Engineer: The target is the bacterial XisI protein: MEKIVTCYQTCIKRVLSAYQELNTEWSKVELIFDDEHRHYMAYRVGWFKHKRIHFCLVHIDICDDMVIIQANNTEDLIDENLITQGIPSDKICLGLLPPDVRKSVGWANQTG

The starting minibinder is: SDRERLREIFLRIFFGLFSAEELRAGRANPEFVEKMVKLASQYMLYFSPEEVKEVLQEVIEEIEKQ

In silico complex, binder last:
Amino acid sequence: MEKIVTCYQTCIKRVLSAYQELNTEWSKVELIFDDEHRHYMAYRVGWFKHKRIHFCLVHIDICDDMVIIQANNTEDLIDENLITQGIPSDKICLGLLPPDVRKSVGWANQTG
Amino acid sequence: SDRERLREIFLRIFFGLFSAEELRAGRANPEFVEKMVKLASQYMLYFSPEEVKEVLQEVIEEIEKQ
Repeated sequence: MEKIVTCYQTCIKRVLSAYQELNTEWSKVELIFDDEHRHYMAYRVGWFKHKRIHFCLVHIDICDDMVIIQANNTEDLIDENLITQGIPSDKICLGLLPPDVRKSVGWANQTG
Repeated sequence: SDRERLREIFLRIFFGLFSAEELRAGRANPEFVEKMVKLASQYMLYFSPEEVKEVLQEVIEEIEKQ
């Protein structure tokens, strides 16, 4: 049923929206929510003097009924934040690890 | 190196968000350091709390140079 995915989308958006408060003098957080393709991102964008600030803070995908953390450049443990919002731990996958390591550490989507 | 990679990750996390003083307070907080150890492990970077504190000190020094 698609209601489980809608629930995950709501949880993900809640976790990512917290990063909008982390604007700095030199940068802003921009949220990119694509419900159609199930991609959810927060980016930091700006300039510090002549250095470009442009990188992904968090990137989360939904693939089938799994929530995949593709990137995390925050001090938070994003998987723990998602669990706190109600996503079961066995539905969360660290996509930022190679597939063979993910199987080794026993995350939920071991069979792929 | 793995240590250089962790330093780059921490710079990306903390630069512009945390003052040197705030990060120094975090480095002195065992709960925060344990969180950083766990965060590093999610990048396949396996460091002791003491090693993480050393990298945080390098990051503090880099922030103070700017």

Analyst: All structures and binding effects here are computed predictions, not measurements.

Engineer: The first variant changes binder lysine 38 to phenylalanine and leucine 39 to asparagine, in helix 3. Both original residues touch target Leu77; the lysine also pairs with Glu80, and the leucine rests against Glu75. What happens?

Analyst: It ranks lower than its parent, the starting design, and its placement on the target is uncertain. Losing the salt bridge or the nonpolar packing could be responsible, but the effects cannot be separated.

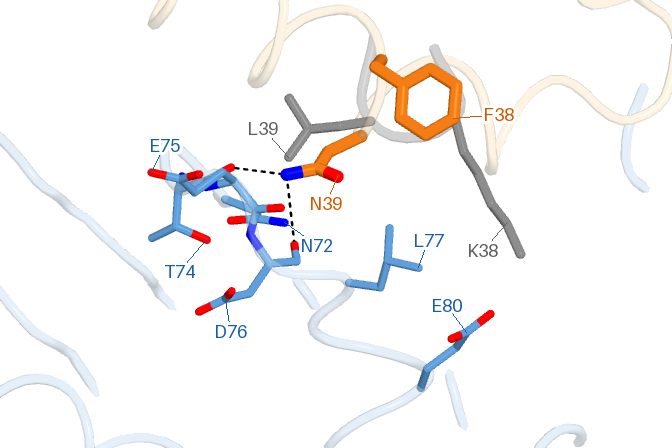
Lysine 38 to phenylalanine and leucine 39 to asparagine near target Glu75, Leu77 and Glu80, with old side chains gray, new ones orange and target residues blue. In every panel, a dashed line is a polar contact in that particular model; a bond that most other predictions lack is treated as absent in the text.

Engineer: What about glutamine 42 to phenylalanine? This helix 3 glutamine hydrogen-bonds to target Asp79 and touches Leu94.

Analyst: Predicted binding is reduced. No reliable bound arrangement emerges, though a plausible cause is that phenylalanine cannot supply the hydrogen bond.

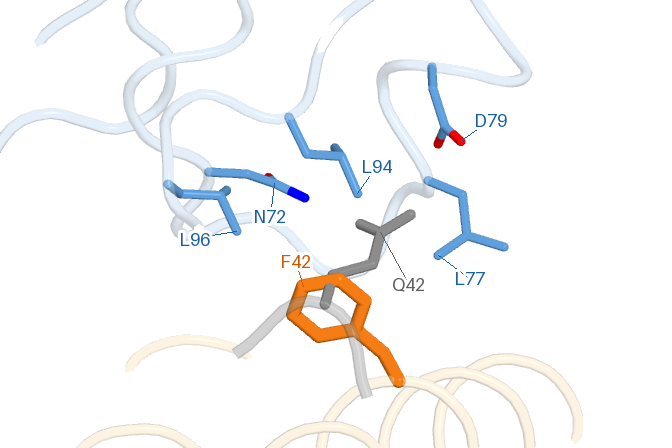
Glutamine 42 to phenylalanine, overlaid on the parent's pose near target Asp79 and Leu94.

Engineer: Next door, the binder's tyrosine hydrogen-bonds to the backbone of target Asn72. How does tyrosine 43 to histidine fare?

Analyst: It ranks far higher and becomes the parent. Histidine keeps that bond, while binder Phe15 gains contact with target Trp26 and binder Gln66 loses its backbone bond to target Lys49. The smaller ring may fit more comfortably, but the contacts do not explain so large a gain.

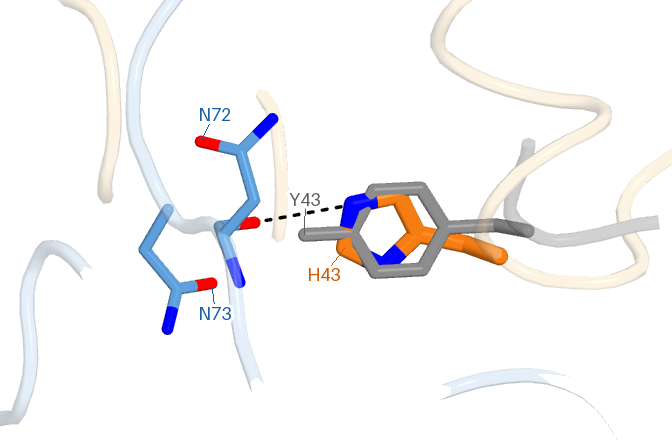
Tyrosine 43 to histidine beside target Asn72 and Asn73.

Engineer: And phenylalanine 18 to arginine, in a binder loop where the ring lies against target Glu75?

Analyst: That is predicted to be advantageous, and it joins His43 in the parent. Arginine forms a salt bridge with Glu75, which probably suits the carboxylate better than an aromatic neighbor does. Binder Phe15 also gains a backbone hydrogen bond to target Arg44, while the loop's contacts with target Trp26 and Thr24 disappear.

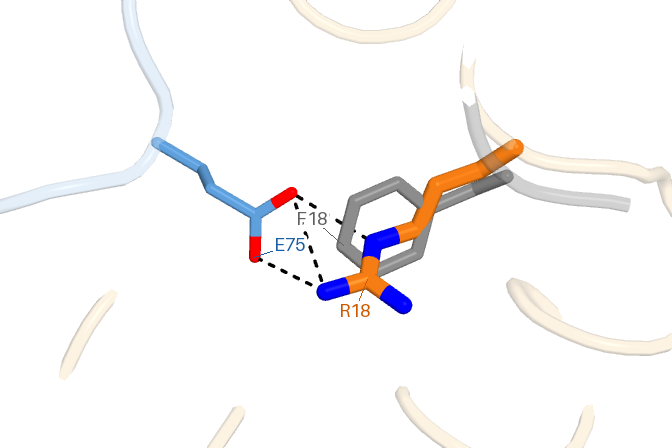
Phenylalanine 18 to arginine beside target Glu75.

Engineer: Besides that backbone bond, binder Phe15 touches target Phe48. What does phenylalanine 15 to proline do?

Analyst: The variant ranks lower. Proline makes no lasting target contact. It has neither an aromatic ring nor a backbone amide hydrogen, and it restricts the loop's shape, any of which could matter.

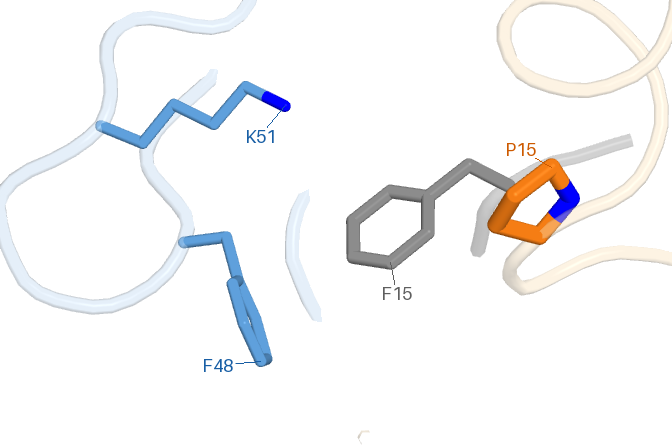
Phenylalanine 15 to proline near target Phe48 and Lys51.

Engineer: Back in helix 3, how about leucine 39 to arginine, where the leucine sits against target Glu75 and Leu77?

Analyst: It is predicted to be damaging. Arginine hydrogen-bonds to the target backbone at Asn72 and Thr74, but binder His43 loses its own bond to Asn72, and binder Lys35 leaves target Leu77. The long side chain seems to gain contacts at its neighbors' expense.

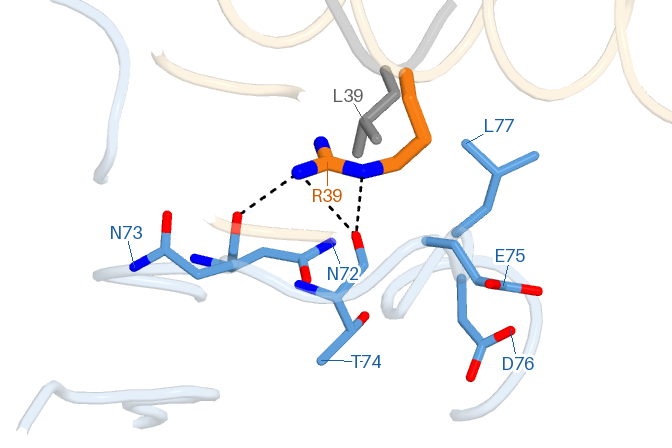
Leucine 39 to arginine along the target loop from Asn72 to Leu77.

Engineer: Suppose isoleucine 13 to threonine comes with glutamine 42 to methionine. The isoleucine, in helix 1, touches target Asn73, Thr74 and Glu75; the glutamine meets Asp79 and Leu94.

Analyst: Predicted binding is greatly reduced. Threonine loses target Asn73, and methionine gives up both of glutamine's partners to lean on target Leu77. Either mutation could contribute, and this pair alone cannot apportion the cost.

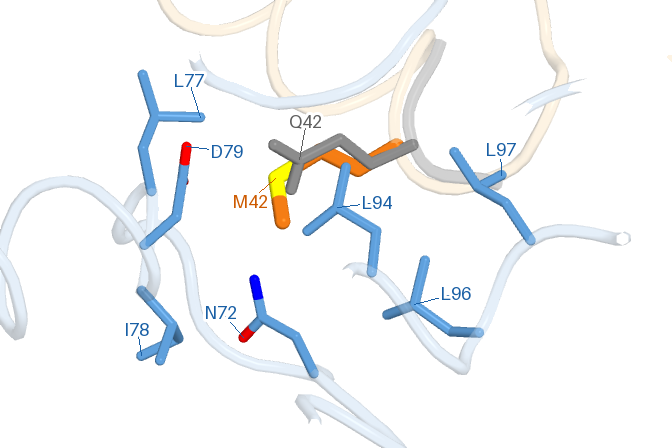
Glutamine 42 to methionine near target Leu77, Asp79 and Leu94.

Engineer: What of leucine 39 to lysine, again replacing the side chain against target Glu75 and Leu77?

Analyst: This ranks far lower than the parent. Lysine keeps those contacts and hydrogen-bonds to target Asn72 and the backbone of Thr74 and Asp76. However, binder Gln42 loses its bond to target Asp79, and binder Phe15 its bond to target Arg44. Despite the acidic residues nearby, partly burying a charge here may cost more than the new bonds repay.

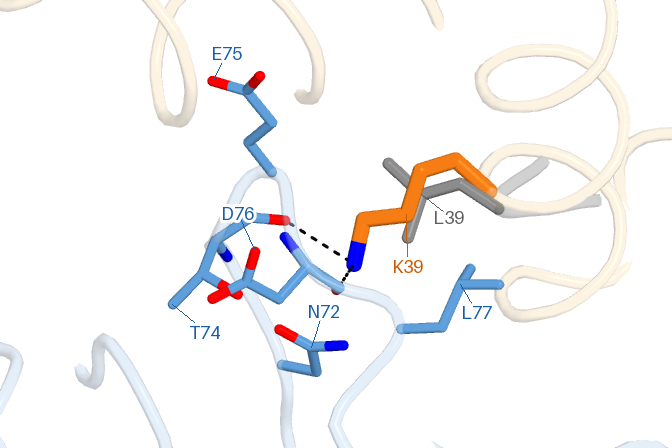
Leucine 39 to lysine among target Asn72, Thr74, Glu75, Asp76 and Leu77.

Engineer: And alanine 25 to glutamate, at a helix 2 position with no persistent target contact?

Analyst: Predicted binding is essentially unchanged, so the parent stays. Glutamate does not engage the target either, which likely explains the tolerance. The backbone bond from binder Phe15 to target Arg44 drops out without evident cost.

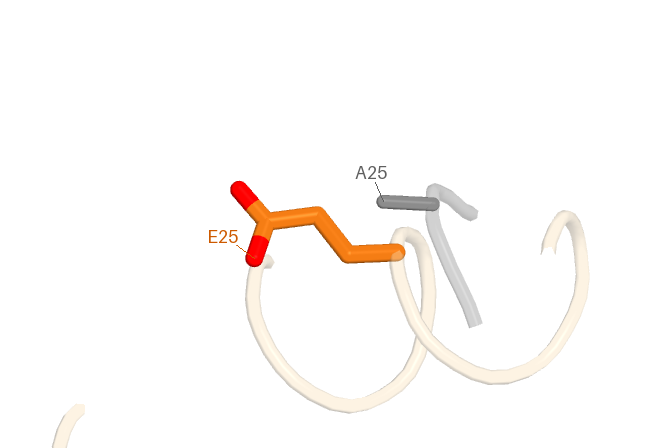
Alanine 25 to glutamate, with no target residue close enough to show.

Engineer: How does isoleucine 13 to valine compare, at the contact with target Asn73, Thr74 and Glu75?

Analyst: It ranks about level and is not adopted. Valine touches the same residues, so a slightly shorter branched, nonpolar side chain appears sufficient.

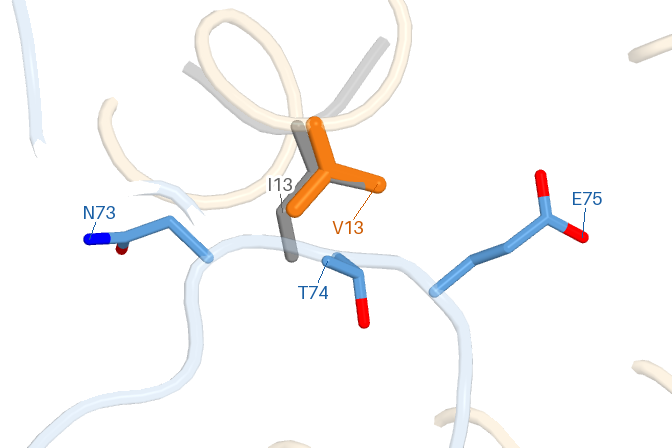
Isoleucine 13 to valine against target Asn73, Thr74 and Glu75.

Engineer: In the parent, binder loop residue Leu17 touches target Leu22 and Arg44. What follows from leucine 17 to methionine?

Analyst: The mutation is predicted to be tolerated, with no gain to carry forward. Methionine only grazes target Thr24, while binder Phe15 trades its bond to target Arg44 for contact with Trp26. This loop may have several comparable ways to settle.

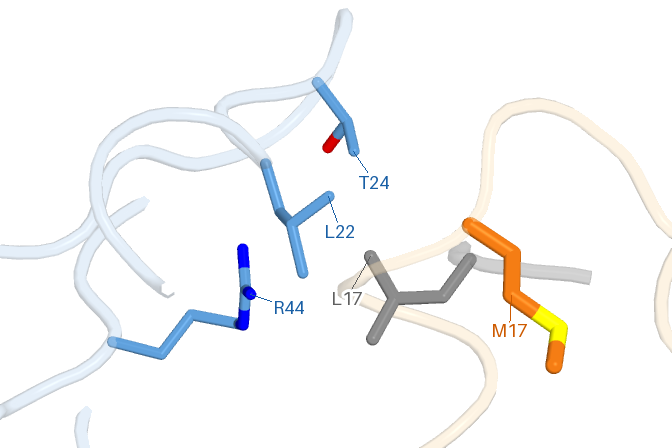
Leucine 17 to methionine near target Leu22, Thr24 and Arg44.

Engineer: Now take arginine 12 to asparagine together with leucine 39 to arginine. In helix 1, Arg12 lies against target Phe55 and Asn73, while the leucine meets Glu75 and Leu77.

Analyst: The pair ranks far lower. Binder Asn12 keeps target Asn73 but loses Phe55, and binder Arg39 again bonds to the target backbone as other contacts fall away. The drop exceeds that for Arg39 alone, suggesting that Arg12's reach to the aromatic ring matters.

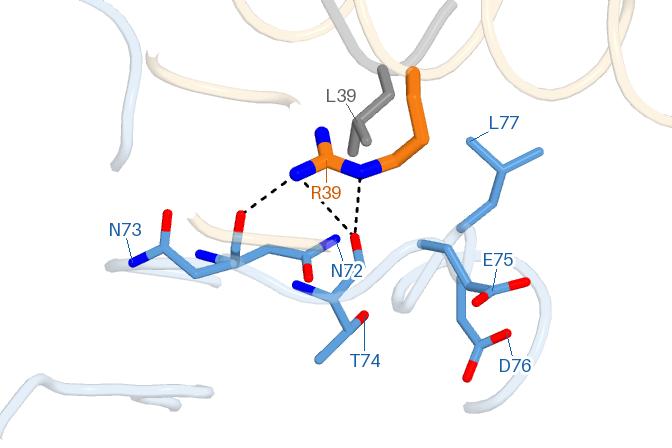
Leucine 39 to arginine in the paired variant, beside target Asn72 through Leu77.

Engineer: What about phenylalanine 14 to valine? That helix 1 ring rests on target Glu75.

Analyst: It is predicted to be severely damaging. Valine has no stable target contact, and binder Phe15 and Leu17 both let go of target Arg44. The large ring may both cover Glu75 and support the adjoining binder loop.

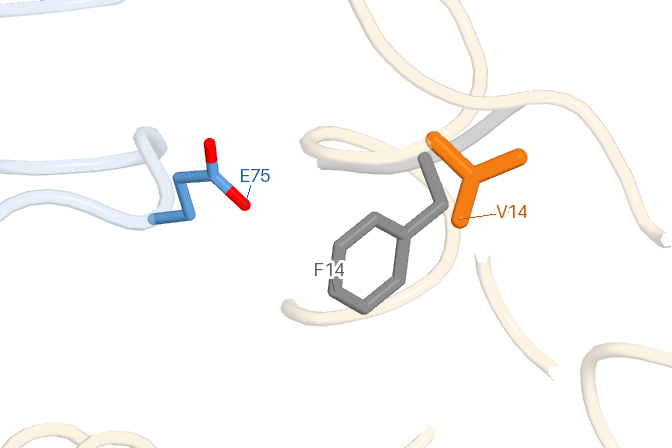
Phenylalanine 14 to valine beside target Glu75.

Engineer: And tyrosine 46 to alanine, in a binder loop where the tyrosine just brushes target Val101?

Analyst: The ranking hardly moves, and the parent is retained. Alanine makes no consistent contact, so the ring probably contributes little to the interface.

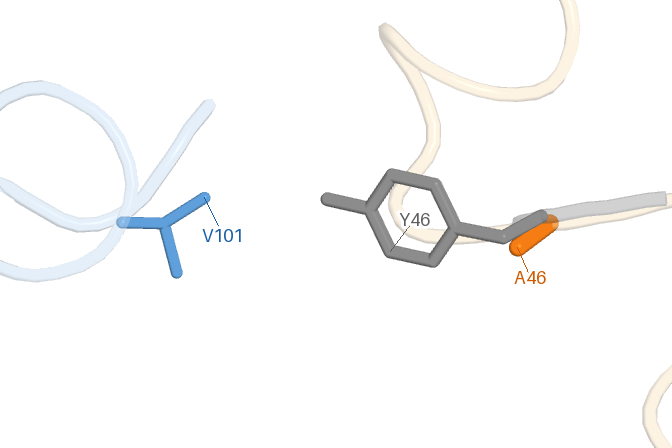
Tyrosine 46 to alanine near target Val101.

Engineer: What does isoleucine 13 to threonine do by itself, where isoleucine meets target Asn73, Thr74 and Glu75?

Analyst: Predicted binding is reduced, and the Asn73 contact is lost. Since similarly sized valine is tolerated, polarity is the likelier problem. The drop is smaller than with binder Met42 included, implying that replacing Gln42 adds its own cost.

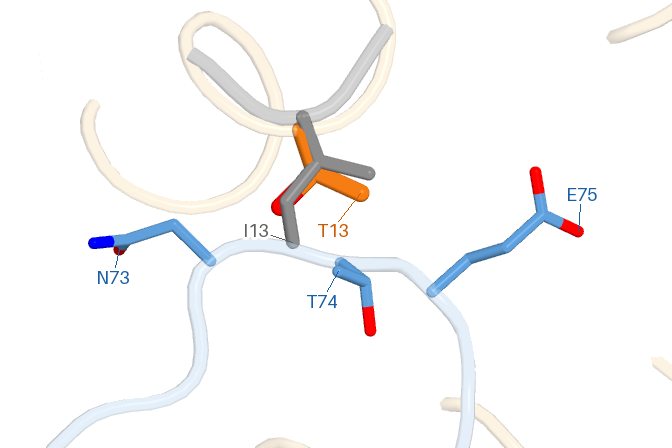
Isoleucine 13 to threonine near target Asn73, Thr74 and Glu75.

Engineer: How about isoleucine 13 to valine with methionine 44 to glycine? The isoleucine touches that same target stretch, and the methionine, in a loop after helix 3, touches target Pro98.

Analyst: Predicted binding is improved, and both mutations are kept. Valine preserves its contacts, while glycine only skims target Leu97. Binder Phe15 regains target Trp26, and binder Lys35 loses its salt bridge to target Asp76. Valine alone is neutral, which points to glycine or the combination. Added backbone freedom might help, but the contacts give no clear explanation.

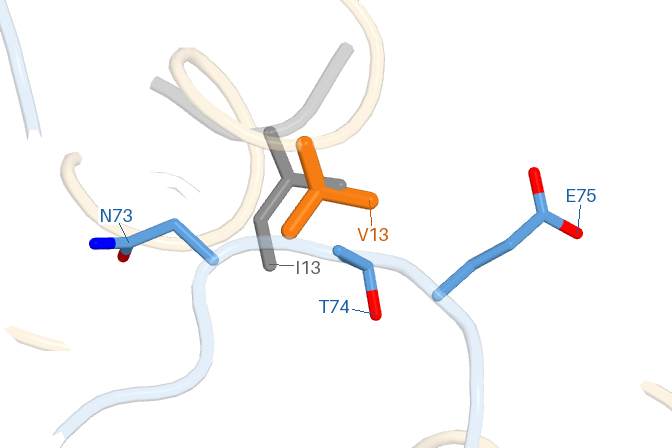
Isoleucine 13 to valine in the paired variant, against target Asn73, Thr74 and Glu75.

Engineer: Which design ranks highest overall?

Analyst: The one carrying Val13, Arg18, His43 and Gly44, which ranks far above the start and has a confidently predicted interface: SDRERLREIFLRVFFGLRSAEELRAGRANPEFVEKMVKLASQHGLYFSPEEVKEVLQEVIEEIEKQ

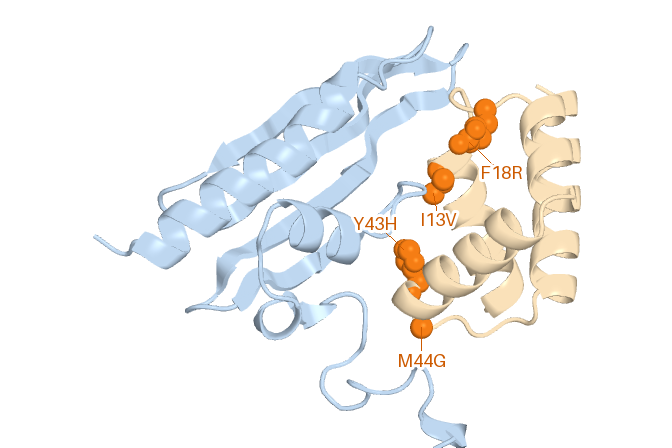
The final complex, with the target pale blue, the binder pale orange and side chains that differ from the start as orange spheres.

Engineer: What does this target want from a binder?

Analyst: The predictions favor surrounding the target loop from Asn72 to Leu77. On the binder, that means nonpolar valine or isoleucine at 13, a large ring at 14, leucine at 39, arginine at 18 to pair with target Glu75, and histidine at 43 to bond with the backbone of target Asn72.

Around that core, they favor binder Arg12 against target Phe55, binder Phe15 against target Trp26 and Phe48, and binder Gln42 bonding to target Asp79. Binder Lys38 pairs with target Glu80, though its contribution is not isolated, and binder Gly44 is favored in company with Val13. Positions 17, 25 and 46 tolerate the mutations examined.

They disfavor threonine at 13, valine at 14, proline at 15, nonpolar replacements at 42 and positive charge at 39, even when that charge brings new hydrogen bonds.